Interviewer: What is the target, and where does the binder sit?

Designer: It is a pyrimidine 5'-nucleotidase from Psychromonas. A 94-residue minibinder lies against a mostly helical patch of it. Structures and changes in binding alike are computed here, with nothing measured.

Interviewer: The target sequence is: MTPLLERDVHLFDLDNTLYHPENAILEQIAPRMRSFISNELAISIEESNVLCNSYYQRYGGTIRGIQLHYPSVDLNKFSEFSHQVNLDKVEKATKLKDALHAFKKSRYVFTNSPLPYATRVLKHIDLYDCFDGIFSVELTGYKMKPDPHAFNTICQHFGFEASDAAFYDDQISNISTAKALGMRTILVNRSDIDKHDACYKTEDLPSFVESLIK

The starting binder is: GRELREEIRRQLEQIRDEVAPISSEVQRHVEELMEIFEFLNSGPGGGPLPVSPLILNEAIDLAIEVIENLRRYRPDPAFVEFIRFYIEVLRRRL

This is the structural model for those sequences.
């Protein structure tokens, strides 16, 4: 815990990190992406599924593939439609909010999600005012995590070195990139994973952050 | 026909297996090309599936990316030649 307190900057993924995966928010997004692309390109749902999966595998995200191959598609409309998720079951993160208020280090959200969605979720769970900034996928030019480009860009954007940062994420590939760049790493909400290269692991982010203060 | 589709499948599998120790990026692209190949040939009786020209063009674009990625590793020339052959098969479907 002491080495994490020596890190001046703390970077938090949003999805499945600041809220628990049991909320199943991301599972609402993929079908909406397929529907939008099916209608936009006038192709079947099955064809859209093939395209979306191909772009995810090739570029790390469907939106990057759309950006590169169909530049006439309005990416803002794509993002708005695909991220119209139901948040009713997602509760306020009161314990995490209290822990973050006591935490004196710089705190940023580092998300592969678009800014309007990230803002909506953060306000819904009552964490919006706990962060010094939101680094959303648009700022990467859609070359998103786990690409080192995204990590180098957030460092430049907010003016810190990777060696001054701690990084919290639920994705193994993101953790690996962050660690290779010299960040301290915390794997979050992955009770299904025994083997990992993260510096720390937690199934209870609020308690983990609280323990850093004490 | 069926024989051609089986030969294409076999060749793509061979390329995937031979690039796997060299580059995971190229391996992923070959695997995606294999998935699209199977989709394009998932019609009645394992024959051609009627699809939008967009999907055929995406398959061609991916195959071109595979060639470009392969060339960075000075591959067996037969691999590049085969992928070019497959691009022509896709173009004839357009």
């Amino acid at each position: 815990m002491t080495p994490l307190l020596e890190r001046d900057v703390h970077l938090f993924d949003l999805d499945n990190t600041l809220y628990h995966p049991e909320n199943a928010i991301l599972e609402q997004i993929a079908p909406r992406m397929r529907s939008f692309i099916s209608n936009e390109l006038a192709i079947s749902i099955e064809e859209s599924n093939v395209l979306c999966n191909s772009y995810y595998q090739r570029y790390g995200g469907t939106i990057r593939g759309i950006q590169l191959h169909y530049p006439s598609v309005d990416l803002n409309k794509f993002s708005e439609f695909s991220h119209q998720v139901n948040l009713d079951k997602v509760e306020k993160a009161t314990k995490l909010k209290d822990a973050l208020h006591a935490f004196k280090k710089s705190r940023y959200v580092f998300t592969n999600s678009p800014l309007p969605y990230a803002t909506r979720v953060l306000k819904h769970i009552d964490l919006y005012d706990c962060f010094d900034g939101i680094f959303s996928v648009e700022l990467t030019g859609y070359k998103m995590k786990p690409d080192p480009h995204a990590f180098n860009t957030i460092c430049q954007h907010f003016g810190f070195e990777a060696s001054d940062a701690a990084f919290y994420d639920d994705q193994i590939s993101n953790i690996s990139t962050a660690k290779a760049l010299g960040m301290r790493t915390i794997l979050v909400n992955r009770s299904d994973i025994d083997k990992h290269d993260a510096c720390y692991k937690t199934e209870d982010l609020p308690s983990f952050v609280e323990s850093l203060i004490k | 026909g069926r024989e051609l589709r089986e030969e294409i499948r076999r060749q793509l599998e061979q390329i995937r297996d031979e690039v796997a120790p060299i580059s995971s990026e190229v391996q992923r692209h070959v695997e995606e090309l294999m998935e699209i190949f199977e989709f394009l040939n998932s019609g009645p009786g394992g024959g051609p599936l009627p699809v939008s020209p967009l999907i055929l063009n995406e398959a061609i674009d991916l195959a071109i990316e595979v060639i470009e990625n392969l060339r960075r590793y000075r591959p067996d020339p037969a691999f590049v030649e085969f992928i070019r052959f497959y691009i022509e098969v896709l173009r004839r479907r357009l």

The first step is p.Leu62Ala, in binder helix 3, where leucine rests against target Arg58. What happens?

Designer: It ranks worse, and no reliable pose emerges. In this setting, alanine may be too short to support the arginine's hydrocarbon stem.

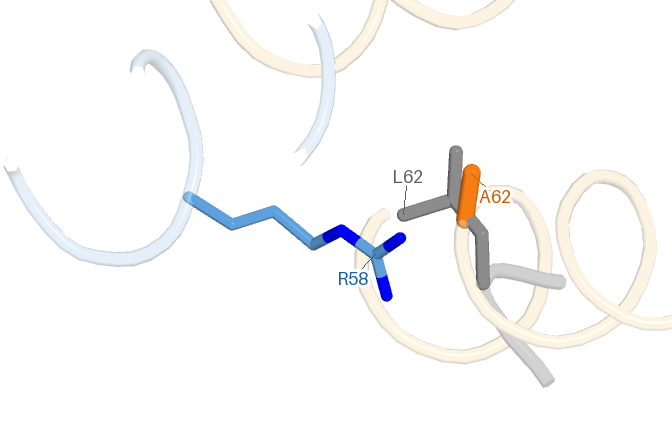
Binder p.Leu62Ala is shown with target Arg58, the old side chain gray, the new orange and target residues blue. In every panel, a dashed line is a polar contact in that particular model; some don't hold up in repeat predictions, and the text doesn't count them.

Interviewer: And p.Leu62Ile, at that same contact?

Designer: This is a poorer predicted binder than the start, with uncertain placement. Isoleucine matches leucine in size, so its branching near the backbone may be the difficulty.

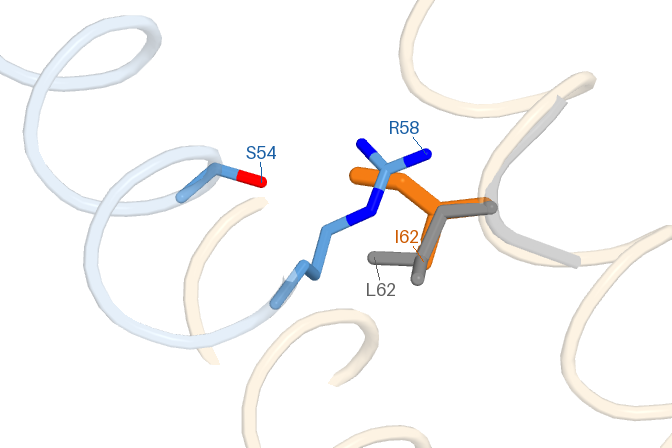
Binder p.Leu62Ile is overlaid on the earlier pose, beside target Ser54 and Arg58.

Interviewer: In binder helix 2, Phe39 lies across target Glu46, Glu47 and Val50. How does p.Phe39Met fare?

Designer: Predicted binding is far weaker. The new contacts are uncertain, but a flexible methionine probably cannot cover that surface as a flat ring does.

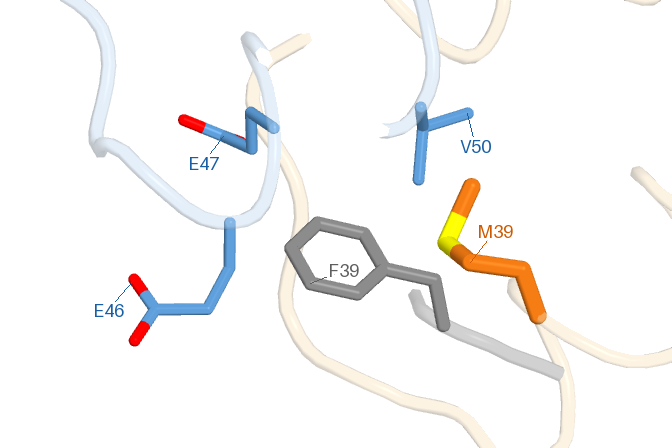
Binder p.Phe39Met appears with target Glu46, Glu47 and Val50.

Interviewer: Back at the leucine touching target Arg58, what about p.Leu62Arg?

Designer: It ranks worse and gives no dependable pose. Placing a positive charge beside another plausibly causes repulsion.

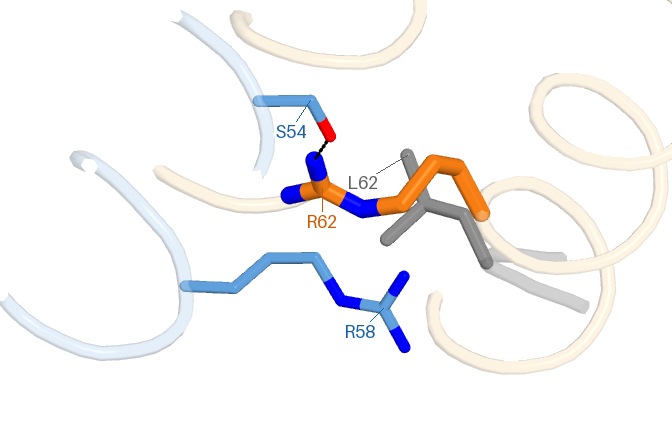
Binder p.Leu62Arg is drawn beside target Ser54 and Arg58.

Interviewer: Binder Ile55, in helix 3, leans on target Glu47. What does p.Ile55His do?

Designer: The replacement is predicted to be very damaging. The docking is unresolved, though a polar ring may fit badly where a hydrophobic side chain meets the glutamate's stem.

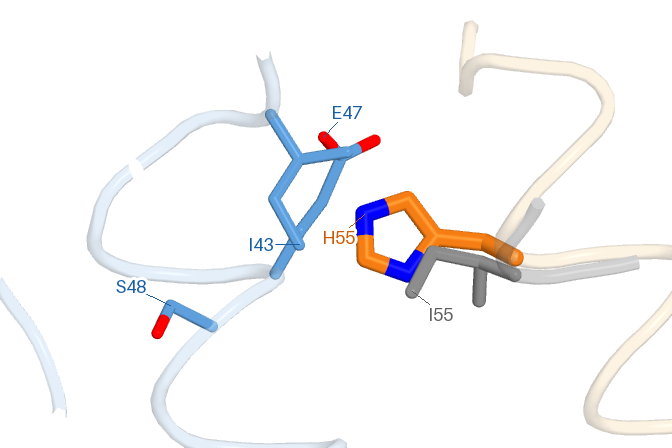
Binder p.Ile55His is overlaid on the earlier pose, with target Ile43, Glu47 and Ser48.

Interviewer: Its neighbour Leu54 nestles among target Leu41, Ile43 and Tyr70. What follows from p.Leu54Ala?

Designer: The modelled interface deteriorates sharply, leaving no trustworthy arrangement. Alanine presumably leaves that hydrophobic cluster unfilled.

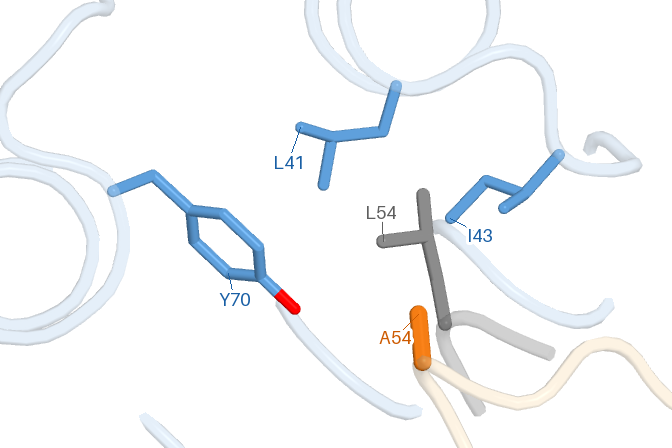
Binder p.Leu54Ala appears with target Leu41, Ile43 and Tyr70.

Interviewer: Binder Ile36, in helix 2, only grazes target Val50 and Ser54. How about p.Ile36His?

Designer: It ranks far worse, without a credible pose. Such light contacts do not explain so large a loss; perhaps histidine fits poorly between the helices.

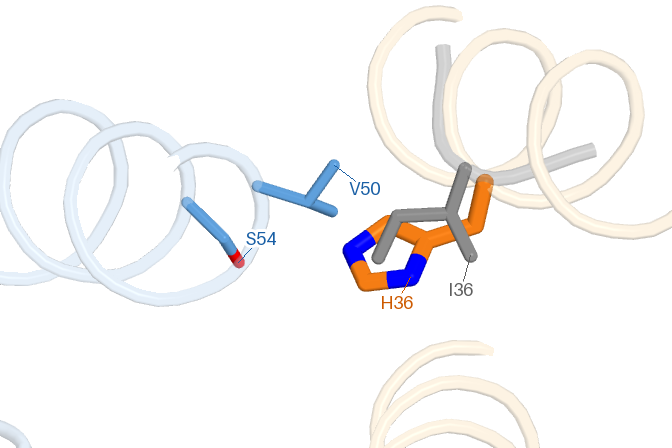
Binder p.Ile36His is shown near target Val50 and Ser54.

Interviewer: Binder Glu58, in helix 3, touches target Leu51 and hydrogen-bonds to target Tyr55 and Tyr70. What comes of p.Glu58Tyr?

Designer: A much poorer predicted binder, whose position is unclear. The bulky ring probably cannot reproduce glutamate's hydrogen-bond geometry.

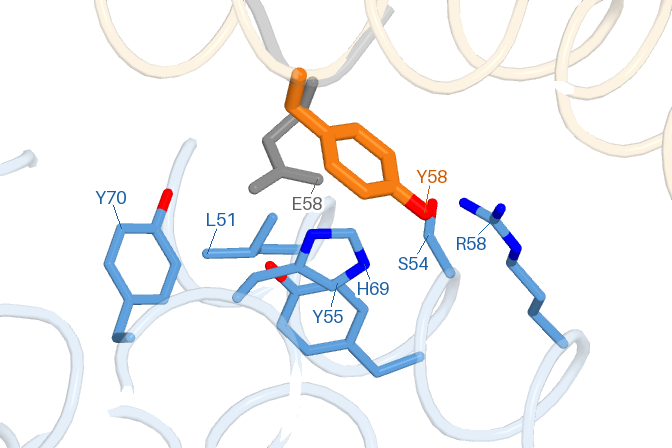
Binder p.Glu58Tyr appears with target Leu51, Ser54, Tyr55, Arg58, His69 and Tyr70.

Interviewer: What if p.Phe39Leu replaces the ring covering target Glu46, Glu47 and Val50?

Designer: Predicted binding is much weaker, and the complex is uncertain. Alongside methionine, this suggests that hydrophobicity alone is insufficient and the ring's shape matters.

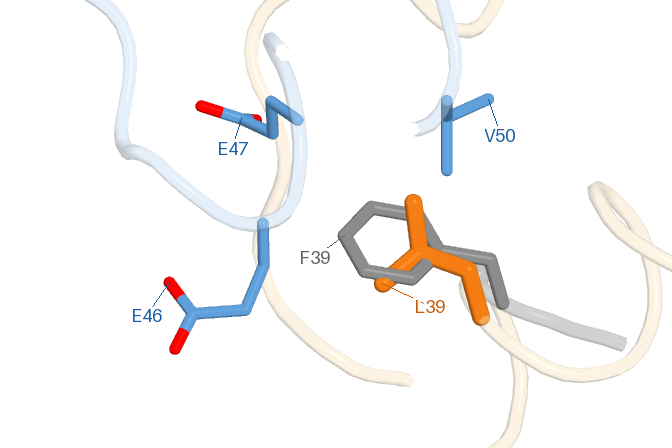
Binder p.Phe39Leu is drawn with target Glu46, Glu47 and Val50.

Interviewer: And p.Glu58Arg, at the glutamate bonded to target Tyr55 and Tyr70?

Designer: It ranks far worse, so the start remains the incumbent. No pose is convincing, but arginine is longer, oppositely charged and presumably unable to accept those hydrogen bonds.

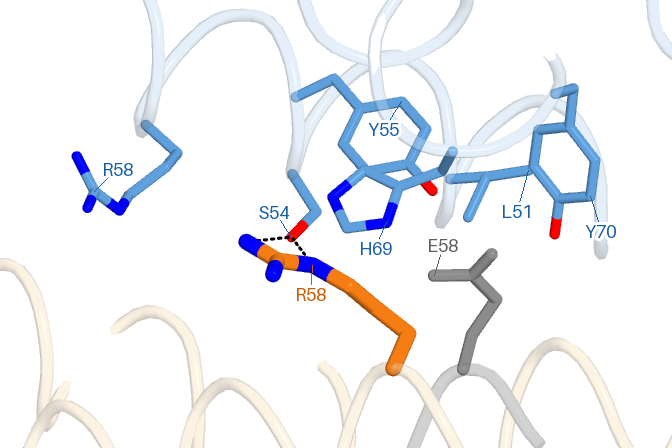
Binder p.Glu58Arg appears with target Leu51, Ser54, Tyr55, Arg58, His69 and Tyr70.

Interviewer: Binder Glu32, in helix 2, presses against target Gln57. What does p.Glu32Gly do?

Designer: The modelled interface improves, and this becomes the incumbent. Glycine hardly reaches Gln57, while binder Glu31 gains a hydrogen bond to it. Although glycine usually destabilizes helices, removing the side chain may let this one settle more comfortably against the target.

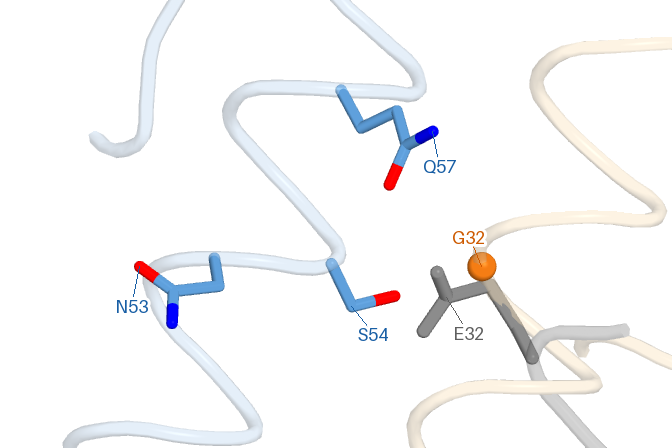
Binder p.Glu32Gly is shown with target Asn53, Ser54 and Gln57.

Interviewer: A turn further along, binder Glu35 hydrogen-bonds to target Asn53. How does adding p.Glu35Leu go?

Designer: Predicted binding is far stronger, and the replacement is carried forward with Gly32. Leucine sits against Asn53, binder Glu31 adds packing against target Gln57, and the Gly32 backbone hydrogen-bonds to target Ser54. Binder Arg28 loses its bond to the Gln57 backbone, and binder His29 its contact with target Arg58. A snugger fit, with no charge to bury at position 35, probably outweighs those losses.

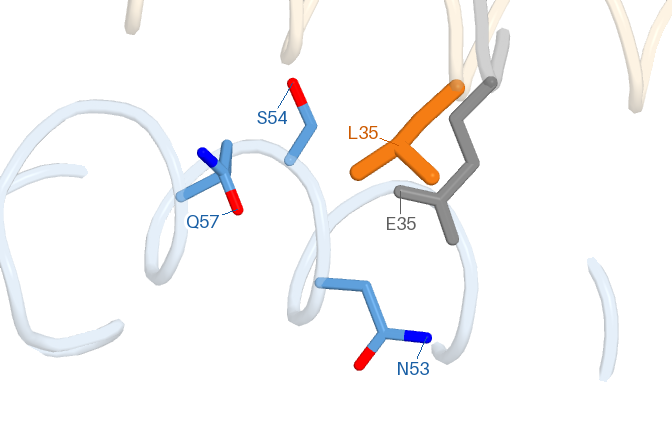
Binder p.Glu35Leu appears with target Asn53, Ser54 and Gln57.

Interviewer: In this incumbent, Leu62 still meets target Arg58. What does p.Leu62Ala do here?

Designer: It is predicted to be advantageous and joins the incumbent. Alanine only brushes the arginine, but binder His29 regains contact with it. Binder Glu58 also adds packing against target Tyr55 and a hydrogen bond to target His69. The same replacement ranks worse in the starting design, so the helix 2 changes may seat the binder in a way that makes a small residue useful here.

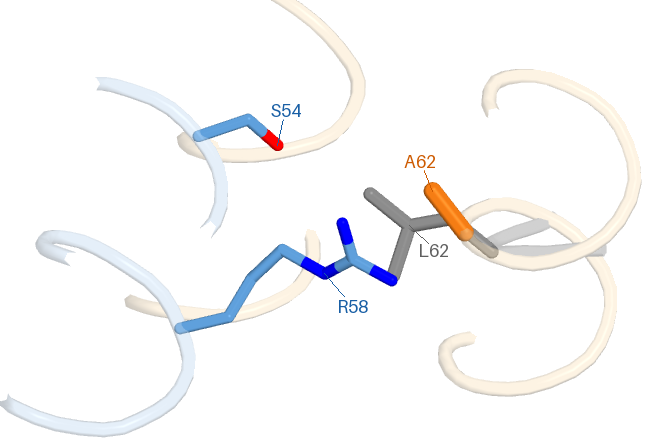
Binder p.Leu62Ala is drawn with target Ser54 and Arg58.

Interviewer: Binder Glu58 now contacts target Leu51, Tyr55, His69 and Tyr70, hydrogen-bonding to all but the leucine. What about p.Glu58Ile?

Designer: The modelled interface deteriorates. Isoleucine keeps only the Leu51 contact, and binder Asp61 loses touch with target His69. The missing hydrogen bonds are a likely cause.

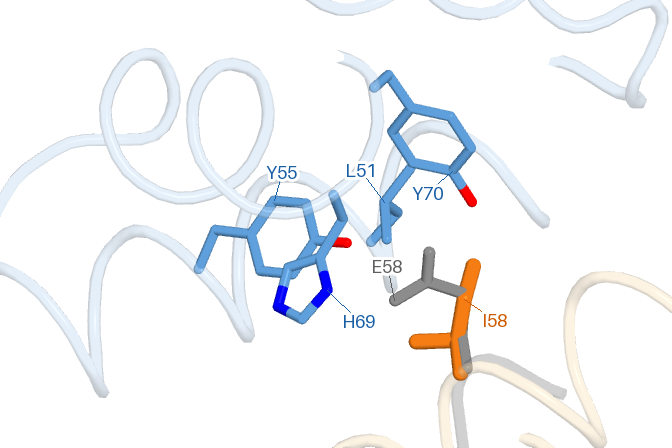
Binder p.Glu58Ile appears with target Leu51, Tyr55, His69 and Tyr70.

Interviewer: The incumbent's Asp61, in helix 3, rests on target His69. How does p.Asp61Leu compare?

Designer: It ranks about the same, and the incumbent stays. Leucine also rests on His69, suggesting that this contact needs no charge.

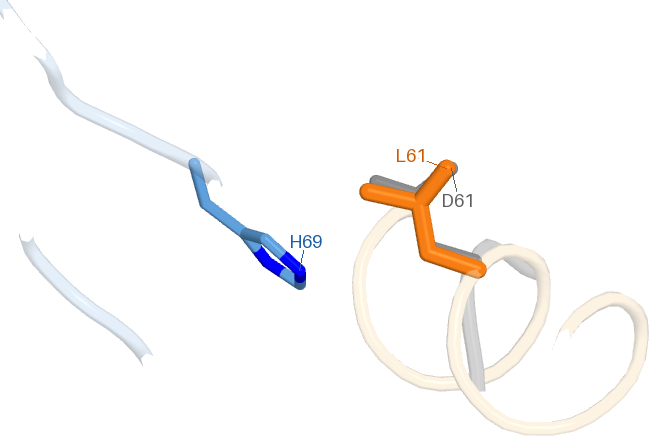
Binder p.Asp61Leu is shown beside target His69.

Interviewer: What of p.Glu58Gln, where glutamate bonds to target Tyr55, His69 and Tyr70?

Designer: It is predicted to be tolerated, with no gain, and is not kept. Glutamine lies against target Leu51 and Tyr70 and bonds to both tyrosines, though it loses His69. Reaching the tyrosines with a polar group of this size seems to matter more than charge.

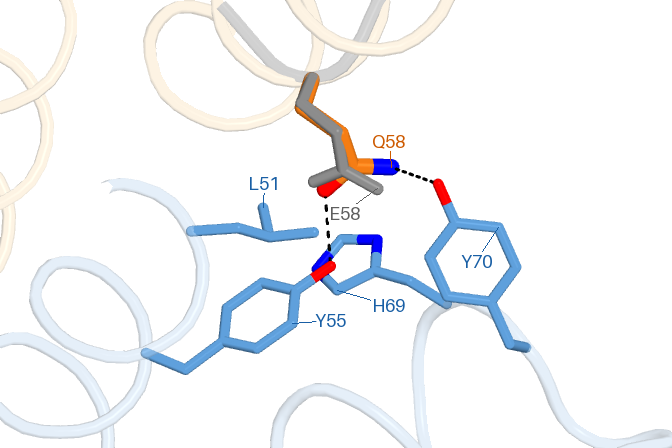
Binder p.Glu58Gln appears with target Leu51, Tyr55, His69 and Tyr70.

Interviewer: Binder Glu31, in helix 2, touches and hydrogen-bonds to target Gln57. And p.Glu31Arg?

Designer: Predicted binding is essentially unchanged, so glutamate stays. Arginine keeps the contact without the hydrogen bond, which therefore looks dispensable.

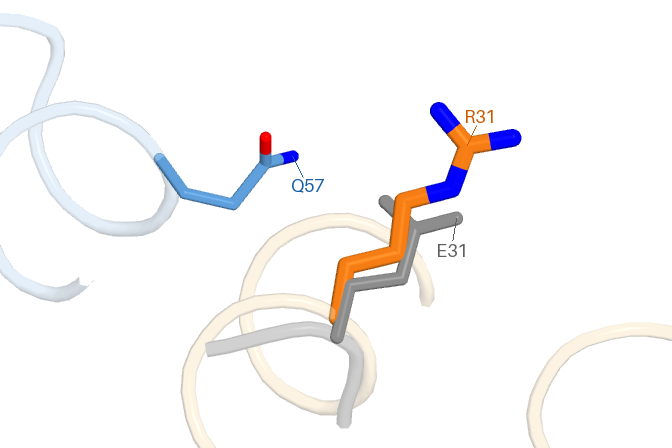
Binder p.Glu31Arg is drawn beside target Gln57.

Interviewer: Which design ranks best overall?

Designer: The one combining p.Glu32Gly, p.Glu35Leu and p.Leu62Ala. It is a far better predicted binder than the start, with a confidently modelled interface.

Its sequence is: GRELREEIRRQLEQIRDEVAPISSEVQRHVEGLMLIFEFLNSGPGGGPLPVSPLILNEAIDAAIEVIENLRRYRPDPAFVEFIRFYIEVLRRRL

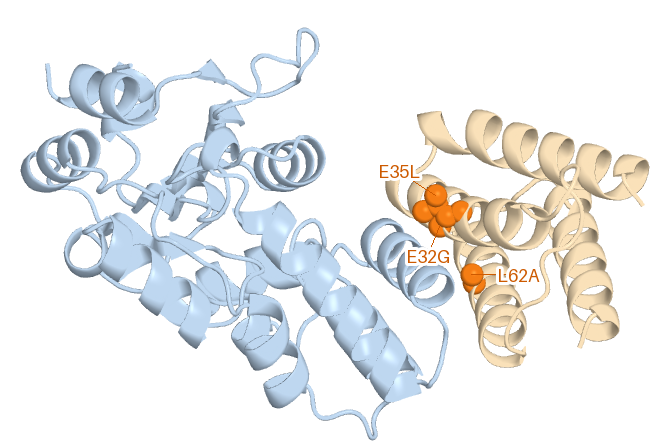
The final complex shows the target in pale blue, the binder in pale orange and side chains differing from the start as orange spheres.

Interviewer: So what does this target want from a binder?

Designer: The predictions favor an aromatic ring at binder position 39 over target Glu46, Glu47 and Val50, leucine at 54 in the hydrophobic cluster, and isoleucine over histidine at 36 and 55. Binder position 58 does best with glutamate or glutamine reaching target Tyr55 and Tyr70. Binder Glu65 forms a salt bridge with target Arg58, and binder Ser52 makes a backbone hydrogen bond to target Glu47, but no step tests either.

On the binder, they also favor glycine at 32, leucine at 35 and, with those in place, alanine at 62. Positions 31 and 61 tolerate the alternatives tried. The changes to avoid, as modelled, are removing the ring at 39, trimming 54 to alanine, making 58 bulky, positive or purely hydrophobic, and setting isoleucine or arginine at 62 against target Arg58.